User: How does this antibody Fv sit on its target, an RNA-binding protein from Bacteroidota?

Starting design: VH: QVQLVQSGAEVKKPGASVKVSCKASGYTSGGYEINWVRQAPGQGLEWMGWITPGSGTTNYAQKVQGRVTMTADTSTSTAYMDLRSLRSDDTAVYYCARKPLLPPLRERIVWGQGTTVTVSS VL: DIVMTQTPLSLSVTPGQPASISCKSSQSLLQSNGFTYLYWYLQKPGQPPQLLIYKVSDRASGVPDRFSGSGSGTDFTLKISRVEAEDVGIYYCMQDNLLDSTFGQGTKVEIK

Target: MKPQTTKLPPRVVIFPKDVENITGRRGRTARKLLQKIRDALGKSKNDFITVKEFCLFTGIDEELVKDFLHL

A model of the two together, with the target as the first chain:
């Protein structure tokens, strides 16, 4: 008898490591891209960037991004 | 309509520093970046980097990394480009350009008039 | 770094004749969203650059329809259907990948 497994939803927030994995860019460049997104959206330097916000700004397909967030 | 007015021409010795200013007038709101582009005599345009005013985030071209500092003063709507350890091949016209941060709007670029910097002994 | 290569570097044109300038990038400029941030500028003597074309083929405001841009991936072209005296200057292609920018070497267009 096995318990039914529940799939975890993908994360909704993008961190610098996710940007590195998605774009192949170095960590410093990844942080600069996220900060540029915050600046464009009028967010503070410590605000989270959502998957939707990242995809809106970069134009990367949301479904492709989500594949990197499951690990 | 936004206009960018740059500081006047500069003559410098090798090893000195220069600080060029770029003042925006007419419009002060919205997300934008200030890019710096230079052009040596008889040469093409060379991108140097950008700054987002407010946060102060910068990204510099590899060729000038370590010698350039870009800053902004949001209270005066003025951006600055400081280039250190000047060499004769830094002789150029230096342009600032204001570009919206949002990708669909980036065609709304505005250029300054240019600042001539001459580096000679 | 993305290298942008323009050909020819110099072009002498009889007024009223067409002109064509090529720009090649060292890697594809096609973004995953289908956009390509490829620009064309004209720099007239003693002036800052002025935008002619953005996103490969869109004319900037006030730019005559004799200017057209085309291309995809790594190969891009600016065409002037009928060169006029006011078109004299140096033409640059430029890529903007949202973090850095790279200009081509420039193509000088002059009237013969």
């Amino acid at each position: 008898m096995k318990p039914q497994t529940t799939k975890l939803p993908p994360r909704v927030v993008i961190f610098p490591k996710d940007v590195e994995n998605i774009t192949g860019r170095r960590g410093r460049t990844a942080r600069k891209l996220l900060q540029k997104i915050r600046d464009a959206l009028g967010k503070s330097k410590n605000d989270f960037i959502t998957v939707k916000e990242f995809c809106l700004f970069t134009g990367i397909d949301e479904e492709l991004v989500k594949d990197f967030l499951h690990l | 309509q936004v206009q960018l007015v740059q500081s006047g021409a500069e003559v410098k010795k090798p090893g000195a520093s220069v600080k060029v200013s770029c003042k925006a007038s007419g419009y002060t709101s919205g997300g934008y970046e200030i890019n710096w582009v230079r052009q040596a005599p008889g040469q093409g345009l060379e991108w140097m980097g950008w700054i987002t005013p407010g946060s102060g985030t910068t990204n510099y071209a590899q060729k000038v990394q370590g010698r350039v500092t870009m800053t902004a003063d949001t209270s005066t709507s003025t951006a600055y480009m400081d280039l250190r350890s000047l060499r004769s091949d830094d002789t150029a016209v230096y342009y600032c350009a204001r570009k919206p941060l949002l990708p669909p709007l980036r065609e709304r670029i505005v250029w300054g008039q240019g600042t001539t910097v001459t580096v000679s002994s | 770094d993305i290298v942008m290569t323009q050909t020819p570097l110099s072009l002498s044109v009889t007024p009223g004749q067409p002109a064509s300038i090529s720009c090649k990038s060292s890697q594809s400029l096609l973004q995953s969203n289908g956009f390509t941030y490829l620009y064309w500028y004209l720099q007239k003597p003693g002036q800052p650059p002025q935008l002619l074309i953005y996103k490969v083929s869109d004319r900037a405001s006030g730019v005559p329809d004799r200017f057209s841009g085309s291309g995809s991936g790594t190969d891009f072209t600016l065409k002037i259907s009928r060169v006029e005296a006011e078109d004299v200057g140096i033409y640059y292609c430029m890529q903007d990948n949202l973090l850095d920018s790279t200009f081509g070497q420039g193509t000088k267009v002059e009237i013969k």

Model: Every structure and binding outcome here is computed, not measured. Binder residues carry H: or L: for the heavy or light chain, target residues have no prefix, and numbering is sequential along each chain.

The heavy chain lies along a target helix. H:Glu33 forms a salt bridge with Lys36, H:Trp50 and H:Leu101 rest against that lysine, and H:Thr52 and H:Ser55 hydrogen-bond to Asp39. L:Leu99 nestles against Arg25, Lys32 and Leu33, while H:Pro103 and L:Asn33 reach another patch at Phe57 and Gly59.

User: What does H:Leu102Phe + L:Asn33Gly do?

Model: Predicted affinity increases, and this candidate becomes the incumbent, the design that substitutions are added to and compared with. In CDR-H3, the leucine only grazes Ala40, whereas phenylalanine lies against Leu56 and Phe57. In CDR-L1, glycine loosens the contact with Gly59, and L:Phe35 settles there. An aromatic ring plausibly suits the hydrophobic patch, but neither substitution can be credited alone.

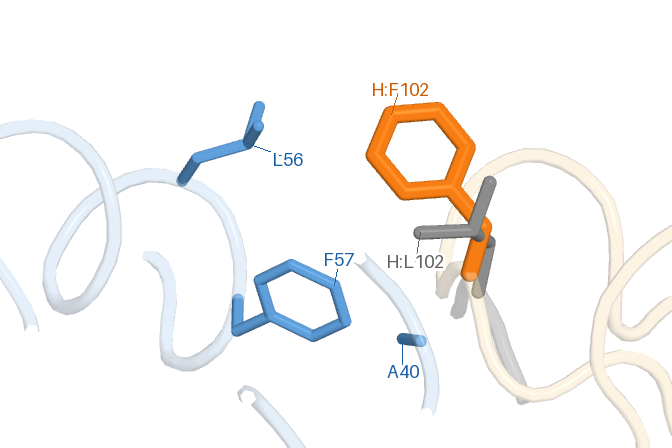
H:Leu102Phe near Ala40, Leu56 and Phe57, with the old side chain gray, the new one orange and target residues blue. These views use one predicted model apiece and draw its polar contacts as dashes; the description keeps to bonds found in a majority of the models.

User: What about H:Leu101Glu?

Model: The predicted effect is negative. This CDR-H3 leucine spans Lys36, Asp39 and Ala40. Glutamate gains a hydrogen bond to the Ala40 backbone but leaves Lys36 and puts negative charge beside Asp39. Lost packing and repulsion probably outweigh the new bond.

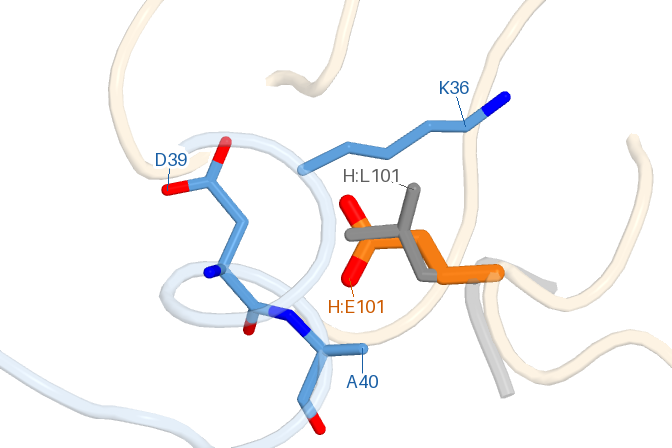
H:Leu101Glu beside target Lys36, Asp39 and Ala40.

User: How does H:Glu33Tyr + L:Asp100Trp fare?

Model: Predicted affinity falls sharply. In the incumbent, H:Glu33 in CDR-H1 pairs with Lys36, and L:Asp100 in CDR-L3 with Arg25. Bulky, uncharged aromatics cannot make those salt bridges, which may explain the drop, but the candidate has no reliable modelled placement to inspect.

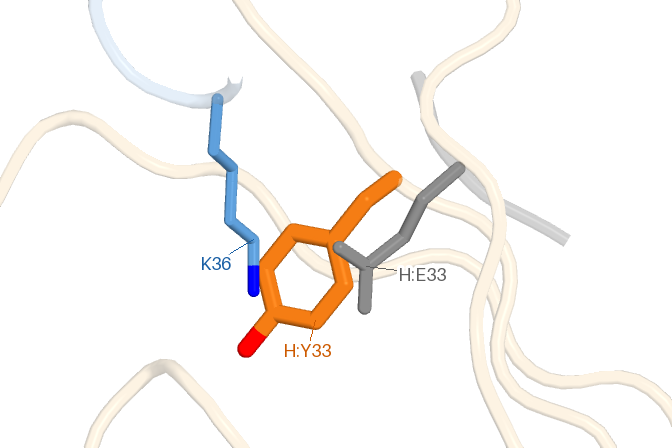
H:Glu33Tyr with target Lys36.

User: And H:Leu101Tyr + L:Ser32Thr?

Model: It scores below the incumbent. Tyrosine keeps Asp39 and Ala40 but, like glutamate, loses Lys36. In CDR-L1, threonine rests against Thr23 and Ile60, where serine only skims Ile60 and Leu64. The shared loss at Lys36 suggests that leucine fits better, though this pair cannot separate the effects.

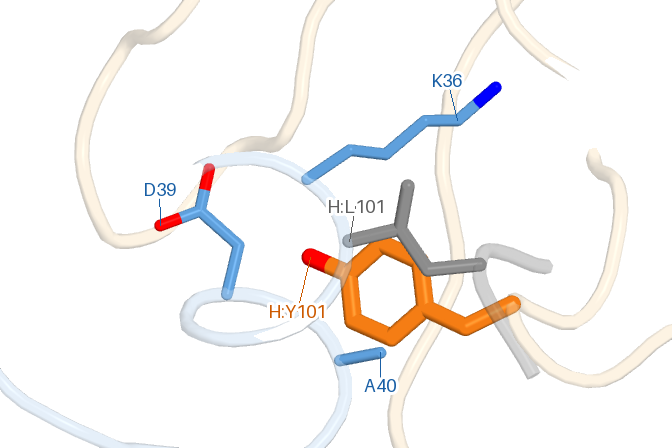
H:Leu101Tyr beside target Lys36, Asp39 and Ala40.

User: What happens with L:Phe35Tyr?

Model: It is predicted to be neutral, so the incumbent stays. Either ring at this CDR-L1 position covers Gly59, and the added hydroxyl finds no hydrogen-bond partner on the target. L:Ser32 sits more snugly against Ile60, without evident benefit.

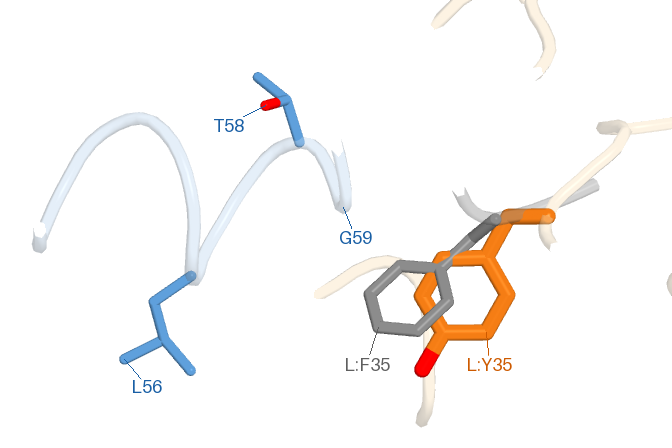
L:Phe35Tyr near target Leu56, Thr58 and Gly59.

User: What about H:Glu33Tyr + H:Asn59Leu?

Model: Predicted affinity decreases. Tyrosine touches and hydrogen-bonds to Lys36, replacing the salt bridge, while leucine in CDR-H2 lies against Lys32 as asparagine does. L:Leu98 also loses contact with Phe57. Both candidates lacking H:Glu33 lose ground, suggesting that its charge matters, although neither changes it alone.

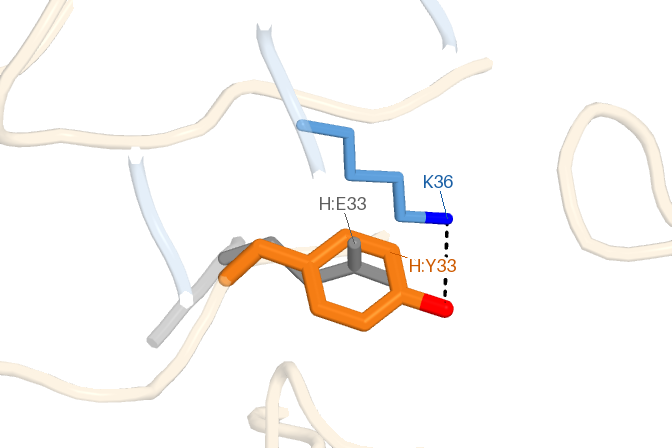
H:Glu33Tyr next to target Lys36.

User: And H:Trp50Gln + L:Leu99Gln?

Model: The pair is predicted to be deleterious. The CDR-H2 tryptophan presses against Lys36, and the CDR-L3 leucine against Arg25, Thr29, Lys32 and Leu33. Both glutamines make only glancing contact, and the hydrogen bond from H:Thr52 to Asp39 disappears. Lysine and arginine have long hydrocarbon stems, so even this charged surface probably rewards nonpolar partners.

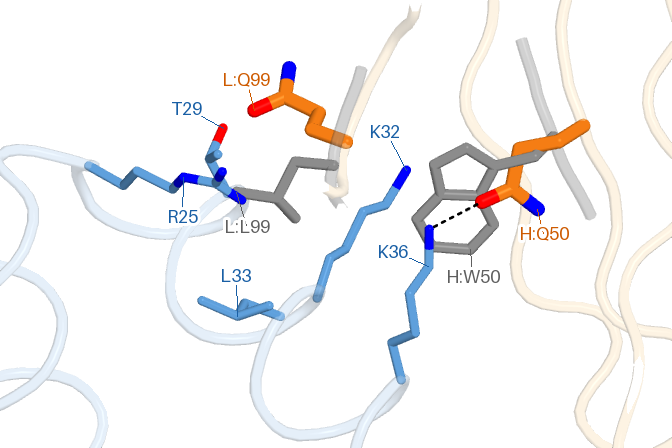
H:Trp50Gln + L:Leu99Gln among target Arg25, Thr29, Lys32, Leu33 and Lys36.

User: What does H:Pro103Val do?

Model: Predicted affinity holds level, and proline stays. Valine keeps this CDR-H3 position against Phe57 and also reaches Thr58. Unlike proline, it has a backbone NH to donate, and a main-chain hydrogen bond with Phe57 appears. L:Leu98 loses its contact with Phe57, however, so gains and losses may cancel.

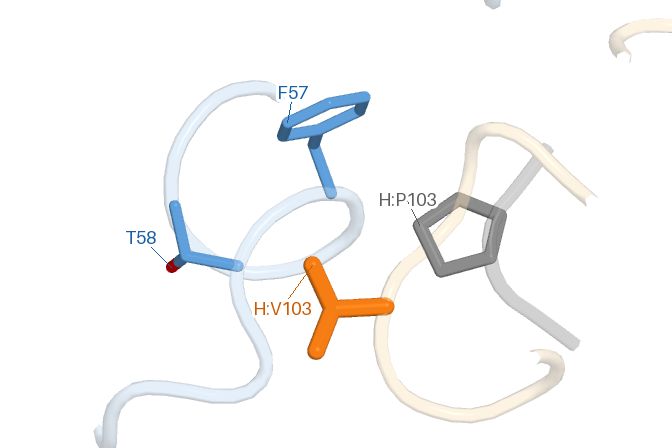
H:Pro103Val with target Phe57 and Thr58.

User: What about L:Ser32Thr alone?

Model: It scores about the same as the incumbent and is not kept. Serine's faint contacts with Ile60 and Leu64 give way to no stable contact, although L:Phe35 gains packing and a backbone hydrogen bond at Thr58. This points to H:Leu101Tyr as the likelier liability in the earlier pair.

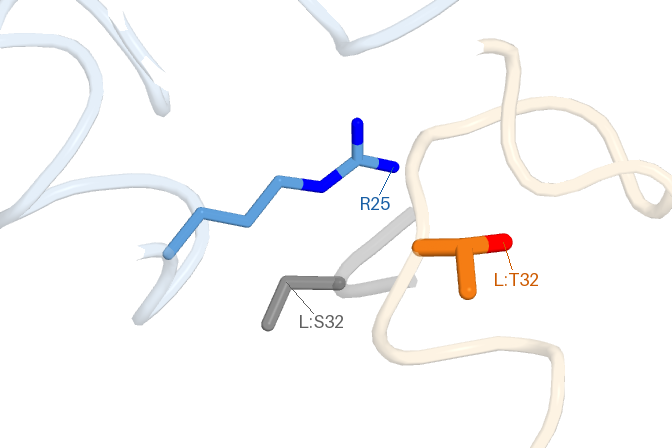
L:Ser32Thr near target Arg25, with the old binder overlaid on the new pose.

User: How does H:Thr52Arg + H:Thr57Asp fare?

Model: The predicted effect is strongly negative. In the incumbent's CDR-H2, H:Thr52 hydrogen-bonds to Asp39 and H:Thr57 rests on Gln35. Arginine might be too long here, and aspartate might repel Asp39, but the candidate cannot be placed with confidence, so both ideas are conjecture.

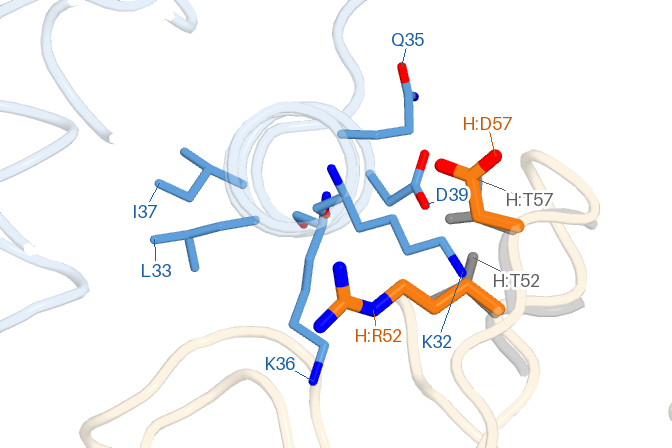
H:Thr52Arg + H:Thr57Asp overlaid on the earlier design's pose, near target residues including Gln35, Lys36 and Asp39.

User: And L:Ser32Phe?

Model: Predicted affinity rises, making this the incumbent. Like serine, phenylalanine only brushes Ile60 and Leu64, while L:Phe35 gains packing and a backbone hydrogen bond at Thr58. Those gains also accompany the neutral threonine, so the contacts do not explain the result. A larger nonpolar side chain may simply suit these hydrophobic neighbors.

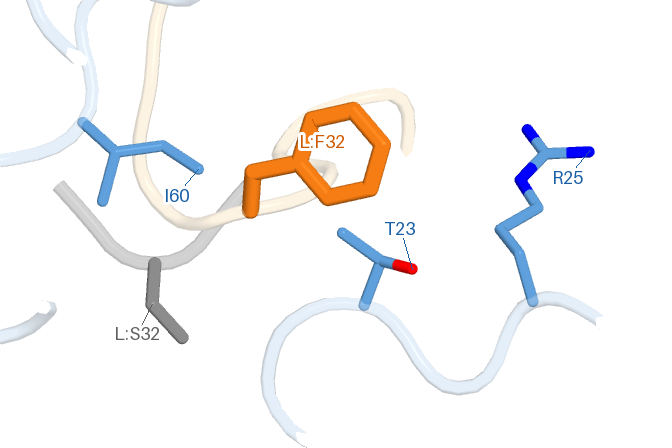
L:Ser32Phe near target Thr23, Arg25 and Ile60, with the old binder overlaid on the new pose.

User: What happens with L:Asp100Gln?

Model: The predicted effect is negligible, and aspartate stays. In this incumbent the CDR-L3 aspartate hardly reaches Arg25, and glutamine has no lasting target contact. The salt bridge seen earlier is already absent, so there is probably little to lose.

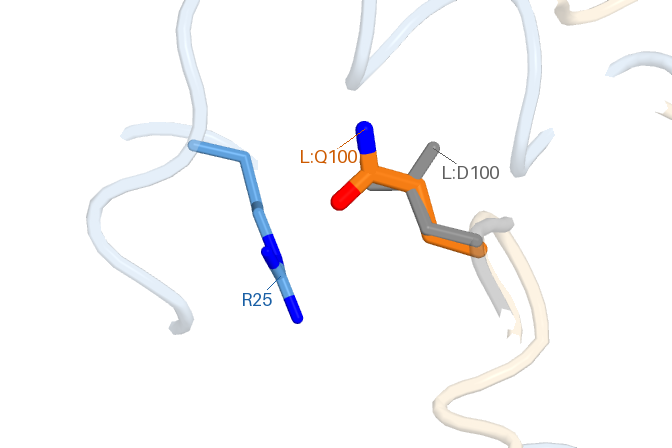
L:Asp100Gln with target Arg25.

User: What about L:Phe32Leu?

Model: Predicted affinity is about unchanged, so phenylalanine remains. Leucine fits against Ile22 and Ile60, replacing the ring's light touch on Ile60 and Leu64. Taken with serine and threonine, this suggests that the position favors hydrophobic bulk, aromatic or not.

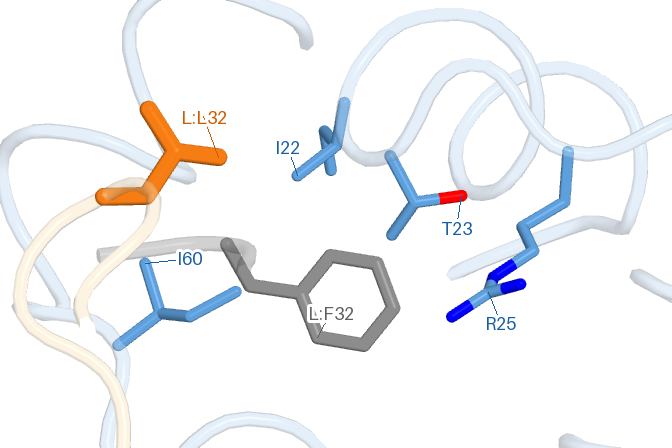
L:Phe32Leu among target Ile22, Thr23, Arg25 and Ile60.

User: And L:Leu99Ala?

Model: Predicted affinity falls. Leucine fills the space against Thr29, Lys32 and Leu33, whereas alanine merely skims Arg25, Thr29 and Lys36. H:Phe102 also slips off Leu56. Short alanine and polar glutamine both give up close packing, so this site appears to need size and nonpolar character together.

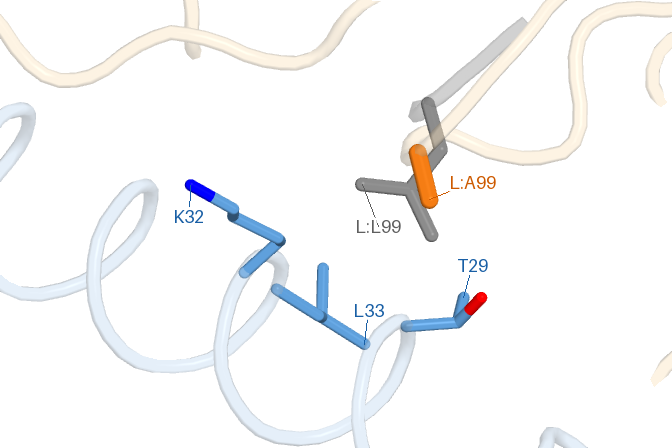
L:Leu99Ala beside target Thr29, Lys32 and Leu33.

User: What does H:Gly54Tyr do?

Model: It is predicted to be beneficial and joins the incumbent. Glycine at this CDR-H2 position has no persistent target contact. Tyrosine lies against Asp39 and Gly42 and hydrogen-bonds to the Gly42 backbone. It likely helps by extending the interface to the loop beyond the helix while sparing existing contacts.

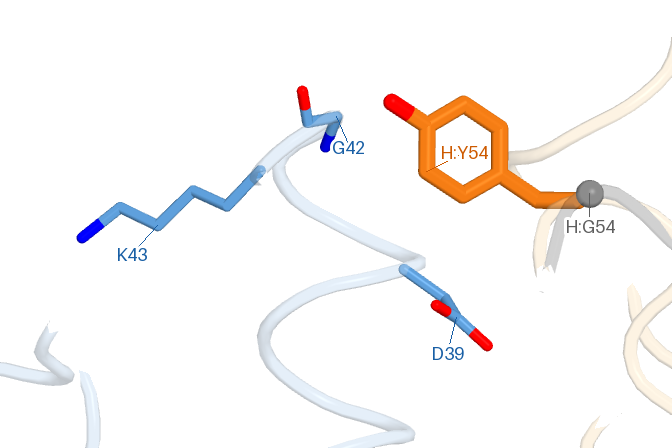
H:Gly54Tyr near target Asp39, Gly42 and Lys43.

User: How about H:Thr58Ser?

Model: It scores level with the incumbent and is not adopted. Both residues hydrogen-bond to Lys32 through the CDR-H2 backbone, so threonine's extra methyl group probably matters little.

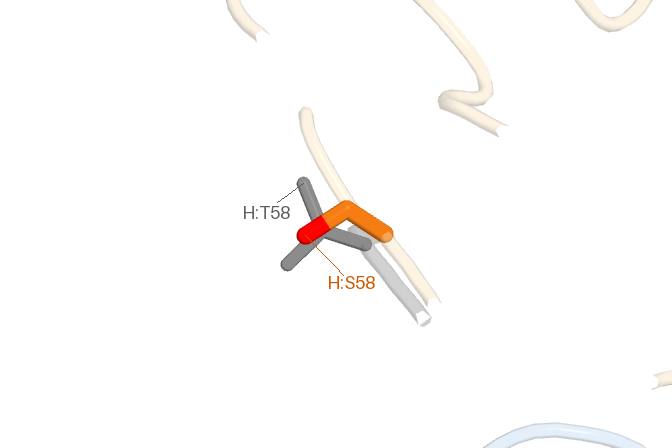
H:Thr58Ser, with no target residue close enough to be drawn.

User: And L:Tyr37Ile?

Model: This substitution is predicted to be neutral, and tyrosine stays. Isoleucine loses the CDR-L1 tyrosine's hydrogen bond to the Phe57 backbone. H:Phe102 also parts from Phe57 and L:Phe32 from Leu64, while H:Ser55 gains contact with Gln35. The contacts do not explain why these losses cost so little.

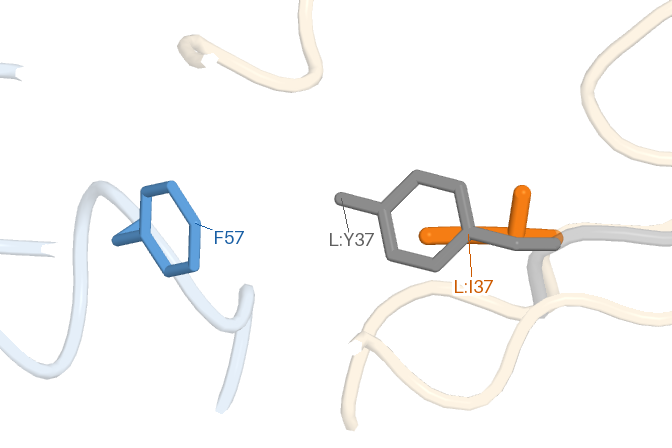
L:Tyr37Ile with target Phe57.

User: What happens with H:Ser55Arg?

Model: Predicted affinity decreases steeply. Serine's hydrogen bond from CDR-H2 to Asp39 becomes a salt bridge, and arginine also lies along Gln35 and Lys45 and bonds to the Lys43 backbone. L:Leu99 loses Arg25, but the contacts otherwise look richer and do not account for the drop. Confining a flexible, charged side chain near lysines may carry a cost.

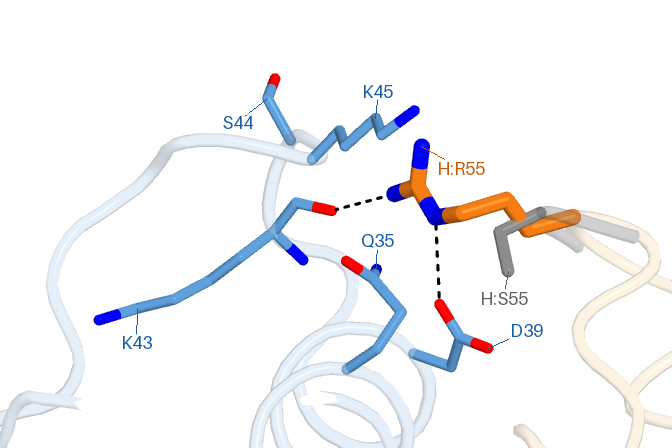
H:Ser55Arg among target Gln35, Asp39, Lys43, Ser44 and Lys45.

User: Which design is best overall?

Model: The incumbent carrying H:Gly54Tyr + H:Leu102Phe + L:Ser32Phe + L:Asn33Gly. It scores far above the starting design, with moderate confidence in its predicted interface. In this model, L:Phe32 settles among Ile22, Ile60, Leu64 and Phe68.

Its sequence: VH: QVQLVQSGAEVKKPGASVKVSCKASGYTSGGYEINWVRQAPGQGLEWMGWITPYSGTTNYAQKVQGRVTMTADTSTSTAYMDLRSLRSDDTAVYYCARKPLFPPLRERIVWGQGTTVTVSS VL: DIVMTQTPLSLSVTPGQPASISCKSSQSLLQFGGFTYLYWYLQKPGQPPQLLIYKVSDRASGVPDRFSGSGSGTDFTLKISRVEAEDVGIYYCMQDNLLDSTFGQGTKVEIK

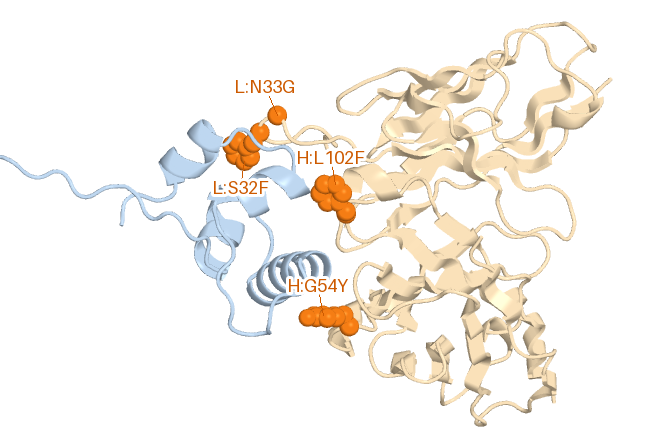
The whole final complex, with the target pale blue, the binder pale orange and side chains that differ from the start as orange spheres.

User: What does this target want from a binder?

Model: Along the helix, the predictions favor an acid at H:33 facing Lys36, with nonpolar packing from H:Trp50, H:Leu101 and L:Leu99. The evidence is most direct for the leucines, since the others change only in pairs. Around Asp39, they favor small hydroxyl side chains at H:52 and H:55, with tyrosine at H:54 reaching Gly42.

On the hydrophobic patch, they favor phenylalanine or leucine at L:32 near Ile60, and phenylalanine at H:102 against Leu56 and Phe57, the latter together with glycine at L:33. The substitutions at H:58, H:103, L:35 and L:37 are tolerated, as is glutamine at L:100.

They disfavor shrinking L:Leu99, making the nonpolar anchors polar, placing an acid or tyrosine at H:101, and replacing the small residues beside Asp39 with arginine, even where it can form a salt bridge.